# Side-chain swaps in an antibody Fv against a DUF4286 protein

The target is a DUF4286 family protein from Ignavibacteriota.

Target sequence: MIRYNVSVSVPQDLVGEWESWMREKHIADVVATGKFISAQLWRVLEPESADSVQFSVEYTAENLAEYEEYRAKYAPALQADHTTIFGTRVTASRRVLSEIQQW

Starting Fv, with each chain numbered sequentially: VH: EVQLVQSGAEVKKPGASVKVSCKASGYTITKYMMSWVRQAPGQRLEWMGYIIRNDSMIKYNEKFTGRVTITRDTSASTAYMELSSLRSEDTAVYYCARIRPIVKDDDEDDKEYWGQGTLVTVSS VL: DIQMTQSPSSLSASVGDRVTITCRASQDVGKRLNWYQQKPGKAPKLLLYYASNLESGVPSRFSGSGSGTDYTLTISSLQPEDFATYFCQQNLGSSYTFGGGTKVEIK

Co-folded model of the target and the binder:
Amino acid sequence: MIRYNVSVSVPQDLVGEWESWMREKHIADVVATGKFISAQLWRVLEPESADSVQFSVEYTAENLAEYEEYRAKYAPALQADHTTIFGTRVTASRRVLSEIQQW
Amino acid sequence: EVQLVQSGAEVKKPGASVKVSCKASGYTITKYMMSWVRQAPGQRLEWMGYIIRNDSMIKYNEKFTGRVTITRDTSASTAYMELSSLRSEDTAVYYCARIRPIVKDDDEDDKEYWGQGTLVTVSS
Amino acid sequence: DIQMTQSPSSLSASVGDRVTITCRASQDVGKRLNWYQQKPGKAPKLLLYYASNLESGVPSRFSGSGSGTDYTLTISSLQPEDFATYFCQQNLGSSYTFGGGTKVEIK
Repeated sequence: MIRYNVSVSVPQDLVGEWESWMREKHIADVVATGKFISAQLWRVLEPESADSVQFSVEYTAENLAEYEEYRAKYAPALQADHTTIFGTRVTASRRVLSEIQQW
Repeated sequence: EVQLVQSGAEVKKPGASVKVSCKASGYTITKYMMSWVRQAPGQRLEWMGYIIRNDSMIKYNEKFTGRVTITRDTSASTAYMELSSLRSEDTAVYYCARIRPIVKDDDEDDKEYWGQGTLVTVSS
Repeated sequence: DIQMTQSPSSLSASVGDRVTITCRASQDVGKRLNWYQQKPGKAPKLLLYYASNLESGVPSRFSGSGSGTDYTLTISSLQPEDFATYFCQQNLGSSYTFGGGTKVEIK
């Protein structure tokens, strides 16, 4: 299993709009590519930031080849969608994780 | 060959419900987003909702909140849209559509397909 | 919701004419803009996606352009089979919304 993690920093005044668009549109579009078998949206409780709320978006791909196809073929358009609505005020960083073991 | 075949026309009275079916062939129904769209006579197309993958990934247009239910029977390769508490303004042709995934590049496997439409007439 | 305004609402043109239809979104839709053709009694048919990408099997006389809020469908040389209504549709917002349509009549 491969985990694609998107860590997102959202200014307080945009949290409502961002969270709504993520739940109602964007995450579904990402899953609709067929490259991820599940997705989760998490609010980061610690550490806190005075100016922004941190979120973690977790997508699960069956294997690395599925993620790599997502990145090459689909990700540019989907990342552009986010930028179109939120510009540079909402920032994101990304990690790709390979599961070592599950308990 | 991908095909979406919808159930036949229906005549309903106000307050009733209608359930329109959309049978998919030529692909695995869970691989693509399926959208439901309606068109009243002389009016623009109106999106009703979609379903992706499984029942946990369903979105409805809030205009229809509480009245529309989208479901899928994977073993029968069939999607359903049910609209309850029908009114005369719900008279329309209802379509199912397999939606093209969001890409910049052309992909023959991701082509968009529409059902033939189902006329639902709501009259006293 | 993102409102889509199409113009003109109808037009008449001769075979061979260049036809231009415009679509304006109430906010930037980032080229998440589709064009559909619909003939009487038929389901819509996708012509263009992502503003300018031609769907497979669609004749090359159809083209799309635009960005931000303003988008254009062009038919370079109108054919008899192009008698139809044309709709734009945005798929960036939480709800998909369609334009009011442009009816193209061939004279």

All structures and binding changes here come from computational predictions of each variant's interface, not from measurements.

## Round 1: VH I102T and V103S

Problem: VH I102 rests against target D29 and L78, and VH V103 against target K73 and Y74. How do I102T and V103S change binding?

Solution: They boost predicted binding, and this design becomes the incumbent. VH T102 meets target A77 and L78, while VH S103 keeps Y74 and hydrogen-bonds to the K73 backbone. Small polar side chains may suit this partly charged surface, though neither swap is tested alone.

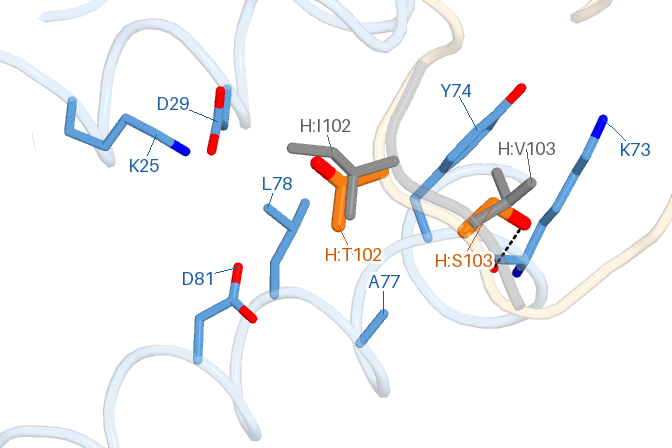
VH I102T and V103S near target K73, Y74, A77 and L78, with old side chains gray, new ones orange and target residues blue. These views use one predicted model apiece and draw its polar contacts as dashes; a bond that most other predictions lack is treated as absent in the text.

## Round 2: VL S94P

Problem: VL S94 grazes target W21, E24 and K25. Does S94P reduce affinity?

Solution: Yes, predicted affinity decreases. Proline still brushes target E24 and K25, so contacts explain little. It may constrain the loop unfavorably.

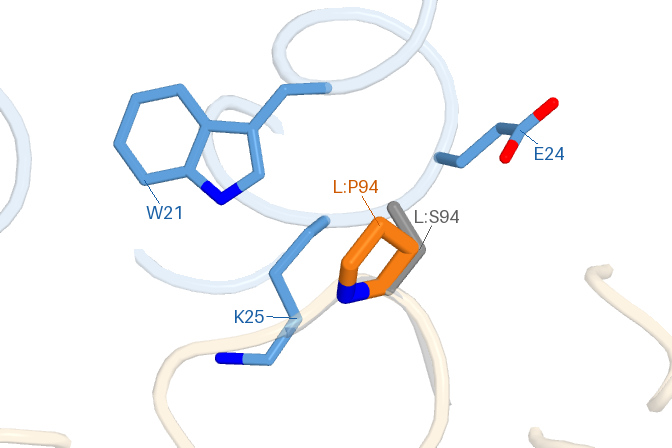
VL S94P beside target W21, E24 and K25.

## Round 3: VH Y50I and VL Y96Q

Problem: VH Y50 hydrogen-bonds to the target's E24 backbone and touches A28, while VL Y96 lies against target K25. Do Y50I and Y96Q strengthen or weaken the complex?

Solution: They weaken the modelled complex greatly. Neither replacement holds a steady contact, and the Fv shifts. The tyrosines probably supply reach that the shorter side chains lack.

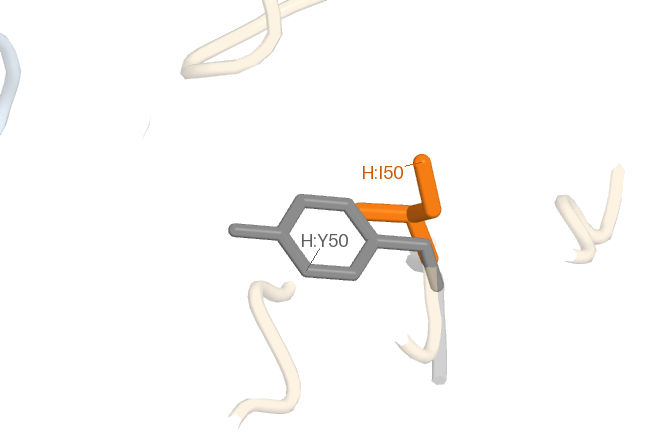
VH Y50I, with the old binder overlaid on the new pose and no target residue near enough to draw.

## Round 4: VH I52F and T102L

Problem: VH I52 touches target V31 and A32, and VH T102 touches target A77 and L78. A basic question: what do I52F and T102L do to affinity?

Solution: They reduce predicted affinity. Both keep their partners, but VH M33, R53 and M57 each lose a contact. The added bulk may nudge these residues away from the target.

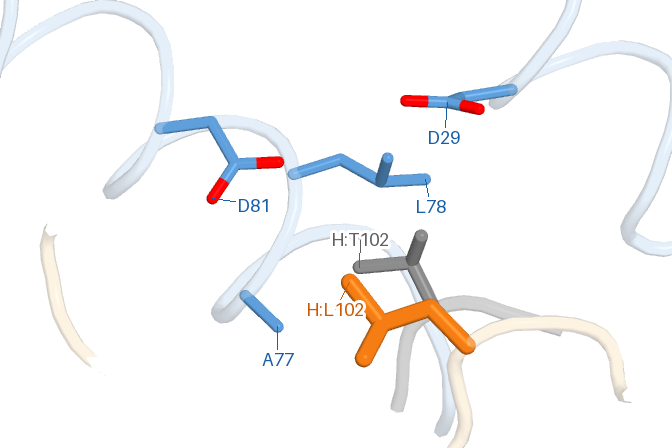
VH T102L near target D29, A77, L78 and D81.

## Round 5: VH D105S and D110Y

Problem: VH D105 touches target K73. VH D110 forms a salt bridge with that lysine, and both hydrogen-bonds to and leans on target Y74. How do D105S and D110Y change binding?

Solution: They erode predicted binding. Both new residues touch target Y74, and the tyrosine hydrogen-bonds to the target's T33 backbone. However, the salt bridge goes and VH T102 loses its partners. Removing two acids near a lysine, or adding a bulky ring, could be responsible.

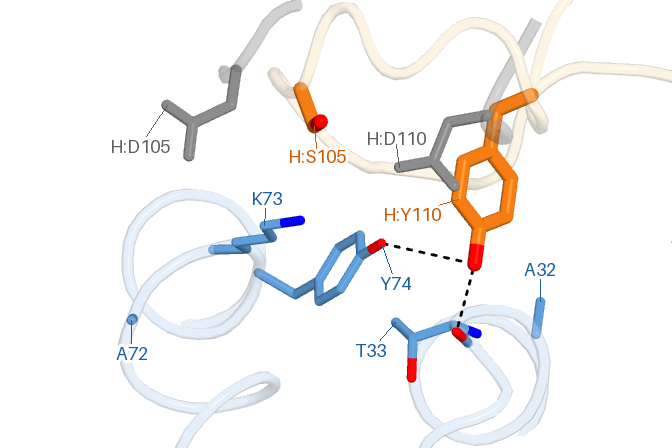
VH D105S and D110Y near target T33, K73 and Y74.

## Round 6: VL N91P and L92T

Problem: VL N91 and L92 make backbone hydrogen bonds with target K25 and W21, respectively. The leucine also nestles against target D81, T84 and I85. Do N91P and L92T reduce affinity?

Solution: Yes, computed affinity decreases. Both bonds vanish, threonine only skims target K25 and D29, and the pose moves. Proline may distort the loop, and threonine may be too short to replace leucine.

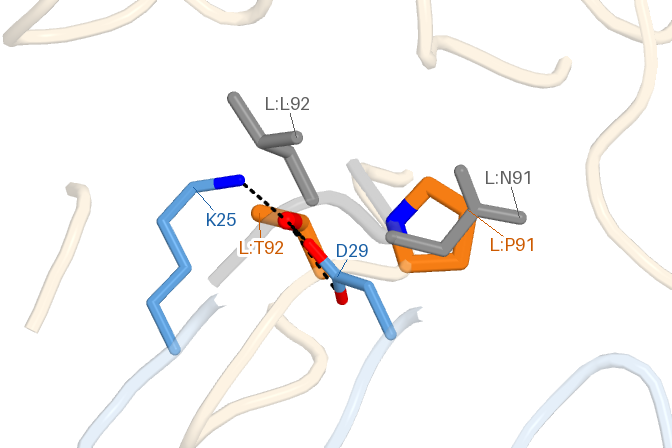
VL N91P and L92T near target K25 and D29, with the old binder overlaid on the new pose.

## Round 7: VH I52M and VL G30P

Problem: VH I52 sits on target V31 and A32, while VL G30 just reaches target T84. Do I52M and G30P strengthen or weaken the complex?

Solution: They weaken the predicted complex sharply. The Fv docks differently, with methionine on target W21 and E24 and proline on target Y74 and A77. Replacing flexible glycine with proline may reshape its loop, but either swap could drive the move.

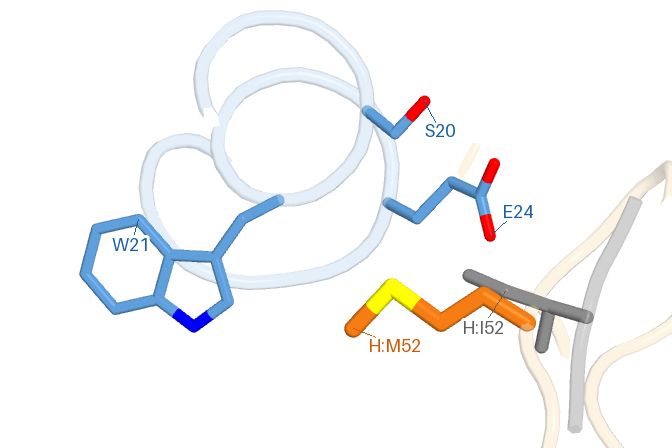
VH I52M near target S20, W21 and E24, with the old binder overlaid on the new pose.

## Round 8: VH K31M and VL N91W

Problem: VH K31 lightly touches target V31, A32 and G34, and VL N91 has its backbone hydrogen bond with target K25. What do K31M and N91W do to affinity?

Solution: They reduce predicted affinity greatly. No reliable pose emerges, so there are no contacts to interpret. Tryptophan may simply be too large here.

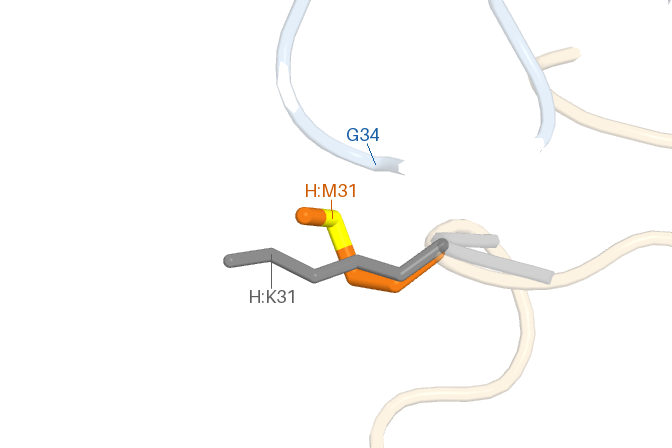
VH K31M with target G34.

## Round 9: VH D110V

Problem: VH D110 pairs with target K73 and hydrogen-bonds to target Y74. How does D110V alone change binding?

Solution: It leaves predicted binding about as is, and the incumbent stays. Valine only grazes target Y74, while VH P101 gains target T33. This salt bridge looks dispensable, so its loss alone is unlikely to explain round 5.

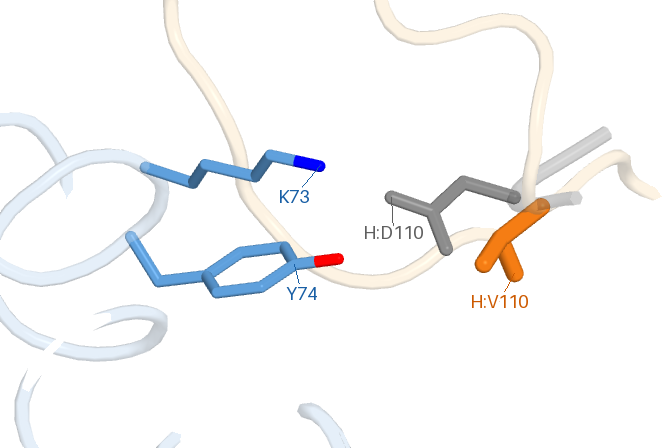
VH D110V beside target K73 and Y74.

## Round 10: VH I52V and K104T

Problem: VH I52 contacts target V31 and A32, and VH K104 contacts target A77. Do I52V and K104T reduce affinity?

Solution: No, predicted affinity increases, making this the incumbent. Valine settles on target A28 and A32, threonine hardly reaches A77, and VH S103 loses its hydrogen bond. A compact side chain may fit the helix's alanines better, but the credit cannot be divided between the swaps.

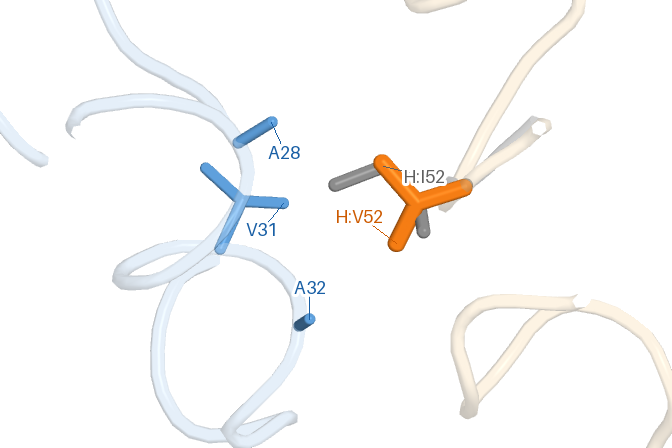
VH I52V against target A28, V31 and A32.

## Round 11: VH V52I and VL S94P

Problem: VH V52 touches target A28 and A32, and VL S94 now hydrogen-bonds to target E24. Do V52I and S94P strengthen or weaken the complex?

Solution: They weaken the modelled complex. Isoleucine adds target V31, but proline touches E24 without the hydrogen bond, and VL L92 loses its bond to target W21. Round 2 makes proline the likelier cause.

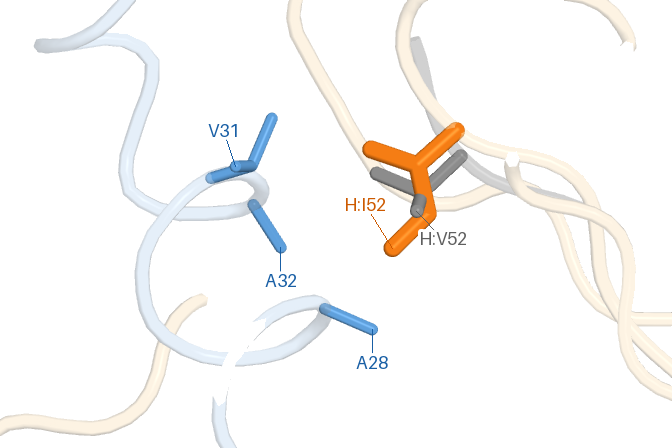
VH V52I against target A28, V31 and A32.

## Round 12: VH K31L and VL R32Y

Problem: VH K31 touches target G34, close to the like-charged K35. VL R32, though near target K25, forms salt bridges with target D29 and D81. What do K31L and R32Y do to affinity?

Solution: They reduce predicted affinity severely, leaving no dependable pose. Neutral tyrosine cannot pair with the two acids, which is a plausible cause. Still, both rounds that replace VH K31 end this way, so that lysine may matter too.

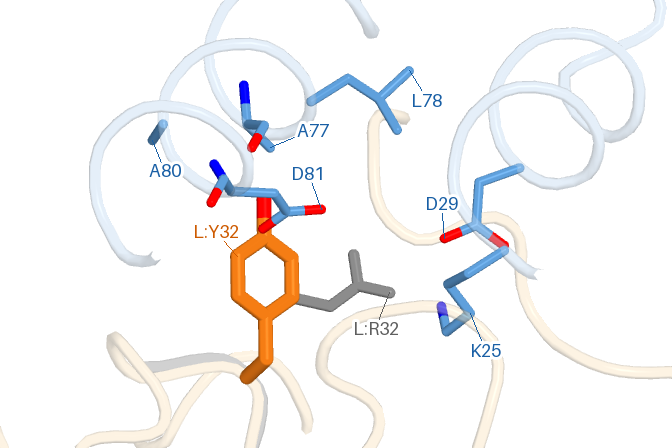
VL R32Y near target K25, D29 and D81, with the variant overlaid on the earlier design's pose.

## Round 13: VH D107S and VL L92K

Problem: VH D107 forms a salt bridge with target K73. VL L92 bonds to target W21 through the backbone and lies against D81, T84 and I85. How do D107S and L92K change binding?

Solution: They erode predicted binding. Serine manages a hydrogen bond to target K73, but lysine only brushes target K25 and I85. A charged side chain probably suits this largely nonpolar patch poorly, though the lost salt bridge may contribute.

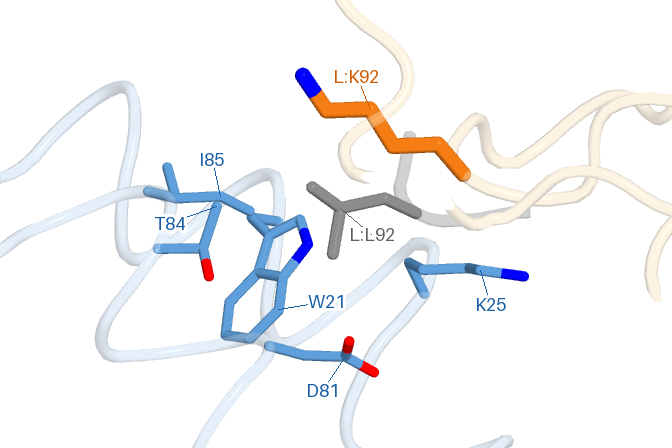
VL L92K near target W21, K25, D81, T84 and I85.

## Round 14: VL G93F

Problem: VL G93 makes only faint contact with target K25. Does G93F reduce affinity?

Solution: No, predicted affinity increases, and this variant takes over as incumbent. The ring rests on target I85, and VL S94 settles against target E24 and K25, although VL Y50 loses target A77. Phenylalanine likely covers hydrophobic surface that glycine leaves open.

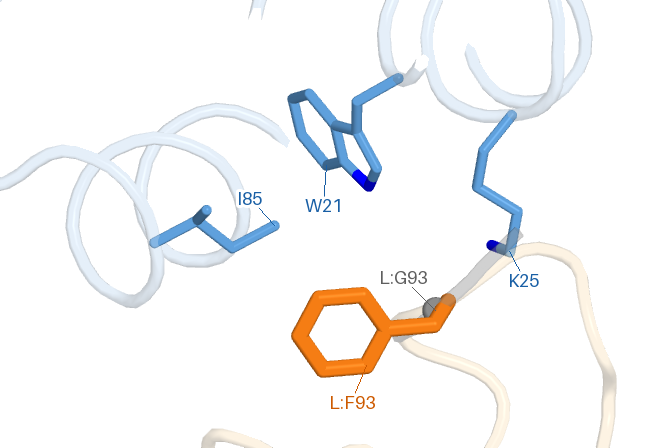
VL G93F near target W21, K25 and I85.

## Round 15: VH D110S and VL F93W

Problem: VH D110 engages target K73 and Y74, and VL F93 lies on target I85. Do D110S and F93W strengthen or weaken the complex?

Solution: They weaken the predicted complex greatly. The pose slides, with tryptophan moving to target D29, T33, Y74 and L78 and serine scarcely touching K73. Since VH D110V is tolerated, the oversized ring is the stronger suspect.

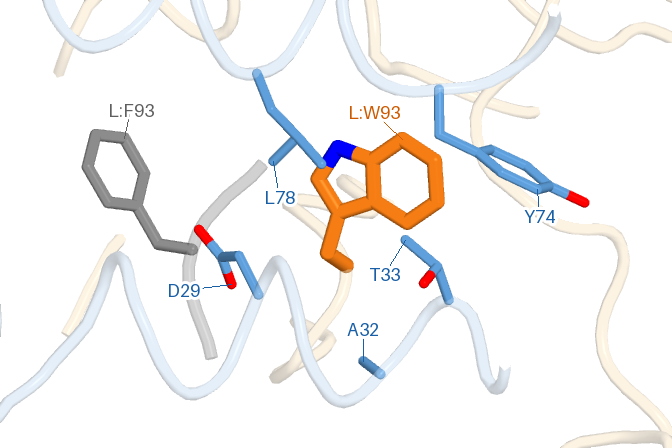
VL F93W near target D29, T33, Y74 and L78, with the old binder overlaid on the new pose.

## Round 16: VH P101V and VL L92E

Problem: VH P101 touches target Y74, and VL L92 contacts target W21, D81, T84 and I85. What do P101V and L92E do to affinity?

Solution: They reduce computed affinity sharply. Valine adds target T33 and glutamate forms a salt bridge with target K25, but the Fv shifts and VH Y50 loses its contacts. That also happens in round 6, suggesting leucine helps hold the pose, though it is never swapped alone.

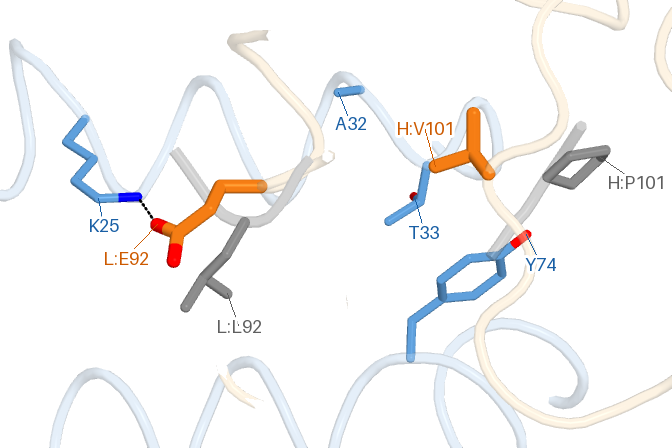
VH P101V and VL L92E near target K25, T33 and Y74, with the old binder overlaid on the new pose.

## Round 17: VH R53H and VL Y96R

Problem: VH R53 touches target V31 and I37, and VL Y96 touches target K25. How do R53H and Y96R change binding?

Solution: They leave predicted binding roughly unchanged, so the incumbent stays. Histidine keeps both partners and hydrogen-bonds to the target's I37 backbone. Arginine still reaches target K25 despite their like charges, while VH K59 loses its salt bridge with target E24. Gains and losses may cancel.

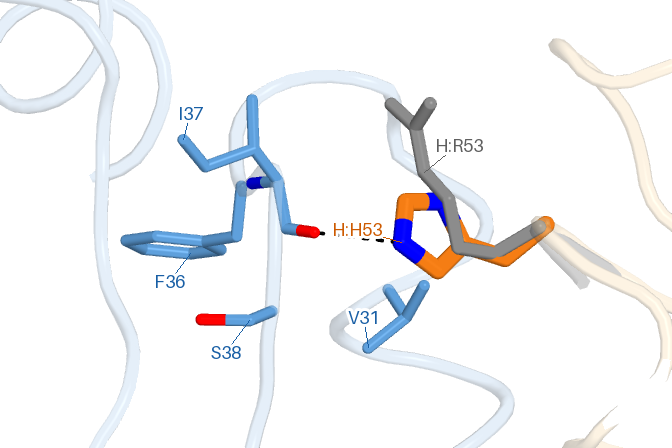
VH R53H near target V31, F36, I37 and S38.

## What this target wants

The best design comes from round 14 and carries VH I52V, I102T, V103S and K104T plus VL G93F. Its modelled interface is confident, and its predicted binding is far better than the starting Fv's.

Final sequence: VH: EVQLVQSGAEVKKPGASVKVSCKASGYTITKYMMSWVRQAPGQRLEWMGYIVRNDSMIKYNEKFTGRVTITRDTSASTAYMELSSLRSEDTAVYYCARIRPTSTDDDEDDKEYWGQGTLVTVSS VL: DIQMTQSPSSLSASVGDRVTITCRASQDVGKRLNWYQQKPGKAPKLLLYYASNLESGVPSRFSGSGSGTDYTLTISSLQPEDFATYFCQQNLFSSYTFGGGTKVEIK

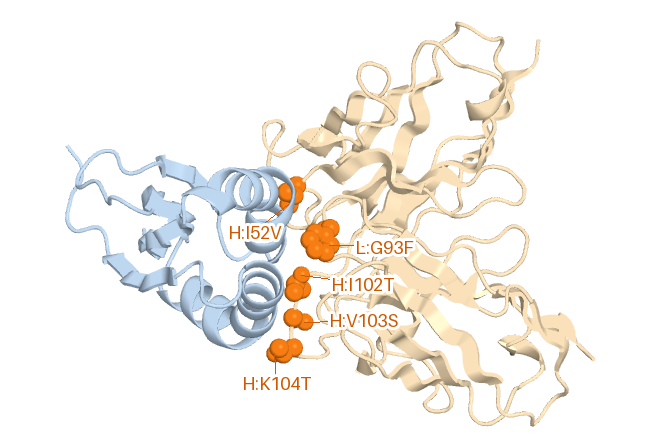
The final complex, with the target pale blue, the binder pale orange and side chains that differ from the start as orange spheres.

On the target helix bearing A28, V31 and A32, the predictions favor modest hydrophobic side chains: VH M33, V52 and M57. VH Y50 adds a hydrogen bond to the target's E24 backbone. Around target T84 and I85, they favor leucine at VL 92 and phenylalanine at VL 93, the one improvement isolated by a single swap.

Along target K73 to L78, small polar residues at VH 102 to 104 feature in the preferred designs. VL R32 complements target D29 and D81, and VH D107 complements target K73, while the charge at VH 110 appears optional.

The predictions argue against proline at VL 94. With less certainty, because these swaps come in pairs, they also disfavor proline or tryptophan at VL 91, polar or charged residues at VL 92, tryptophan at VL 93, extra bulk at VH 52, and giving up VH K31, VH Y50 or VL R32.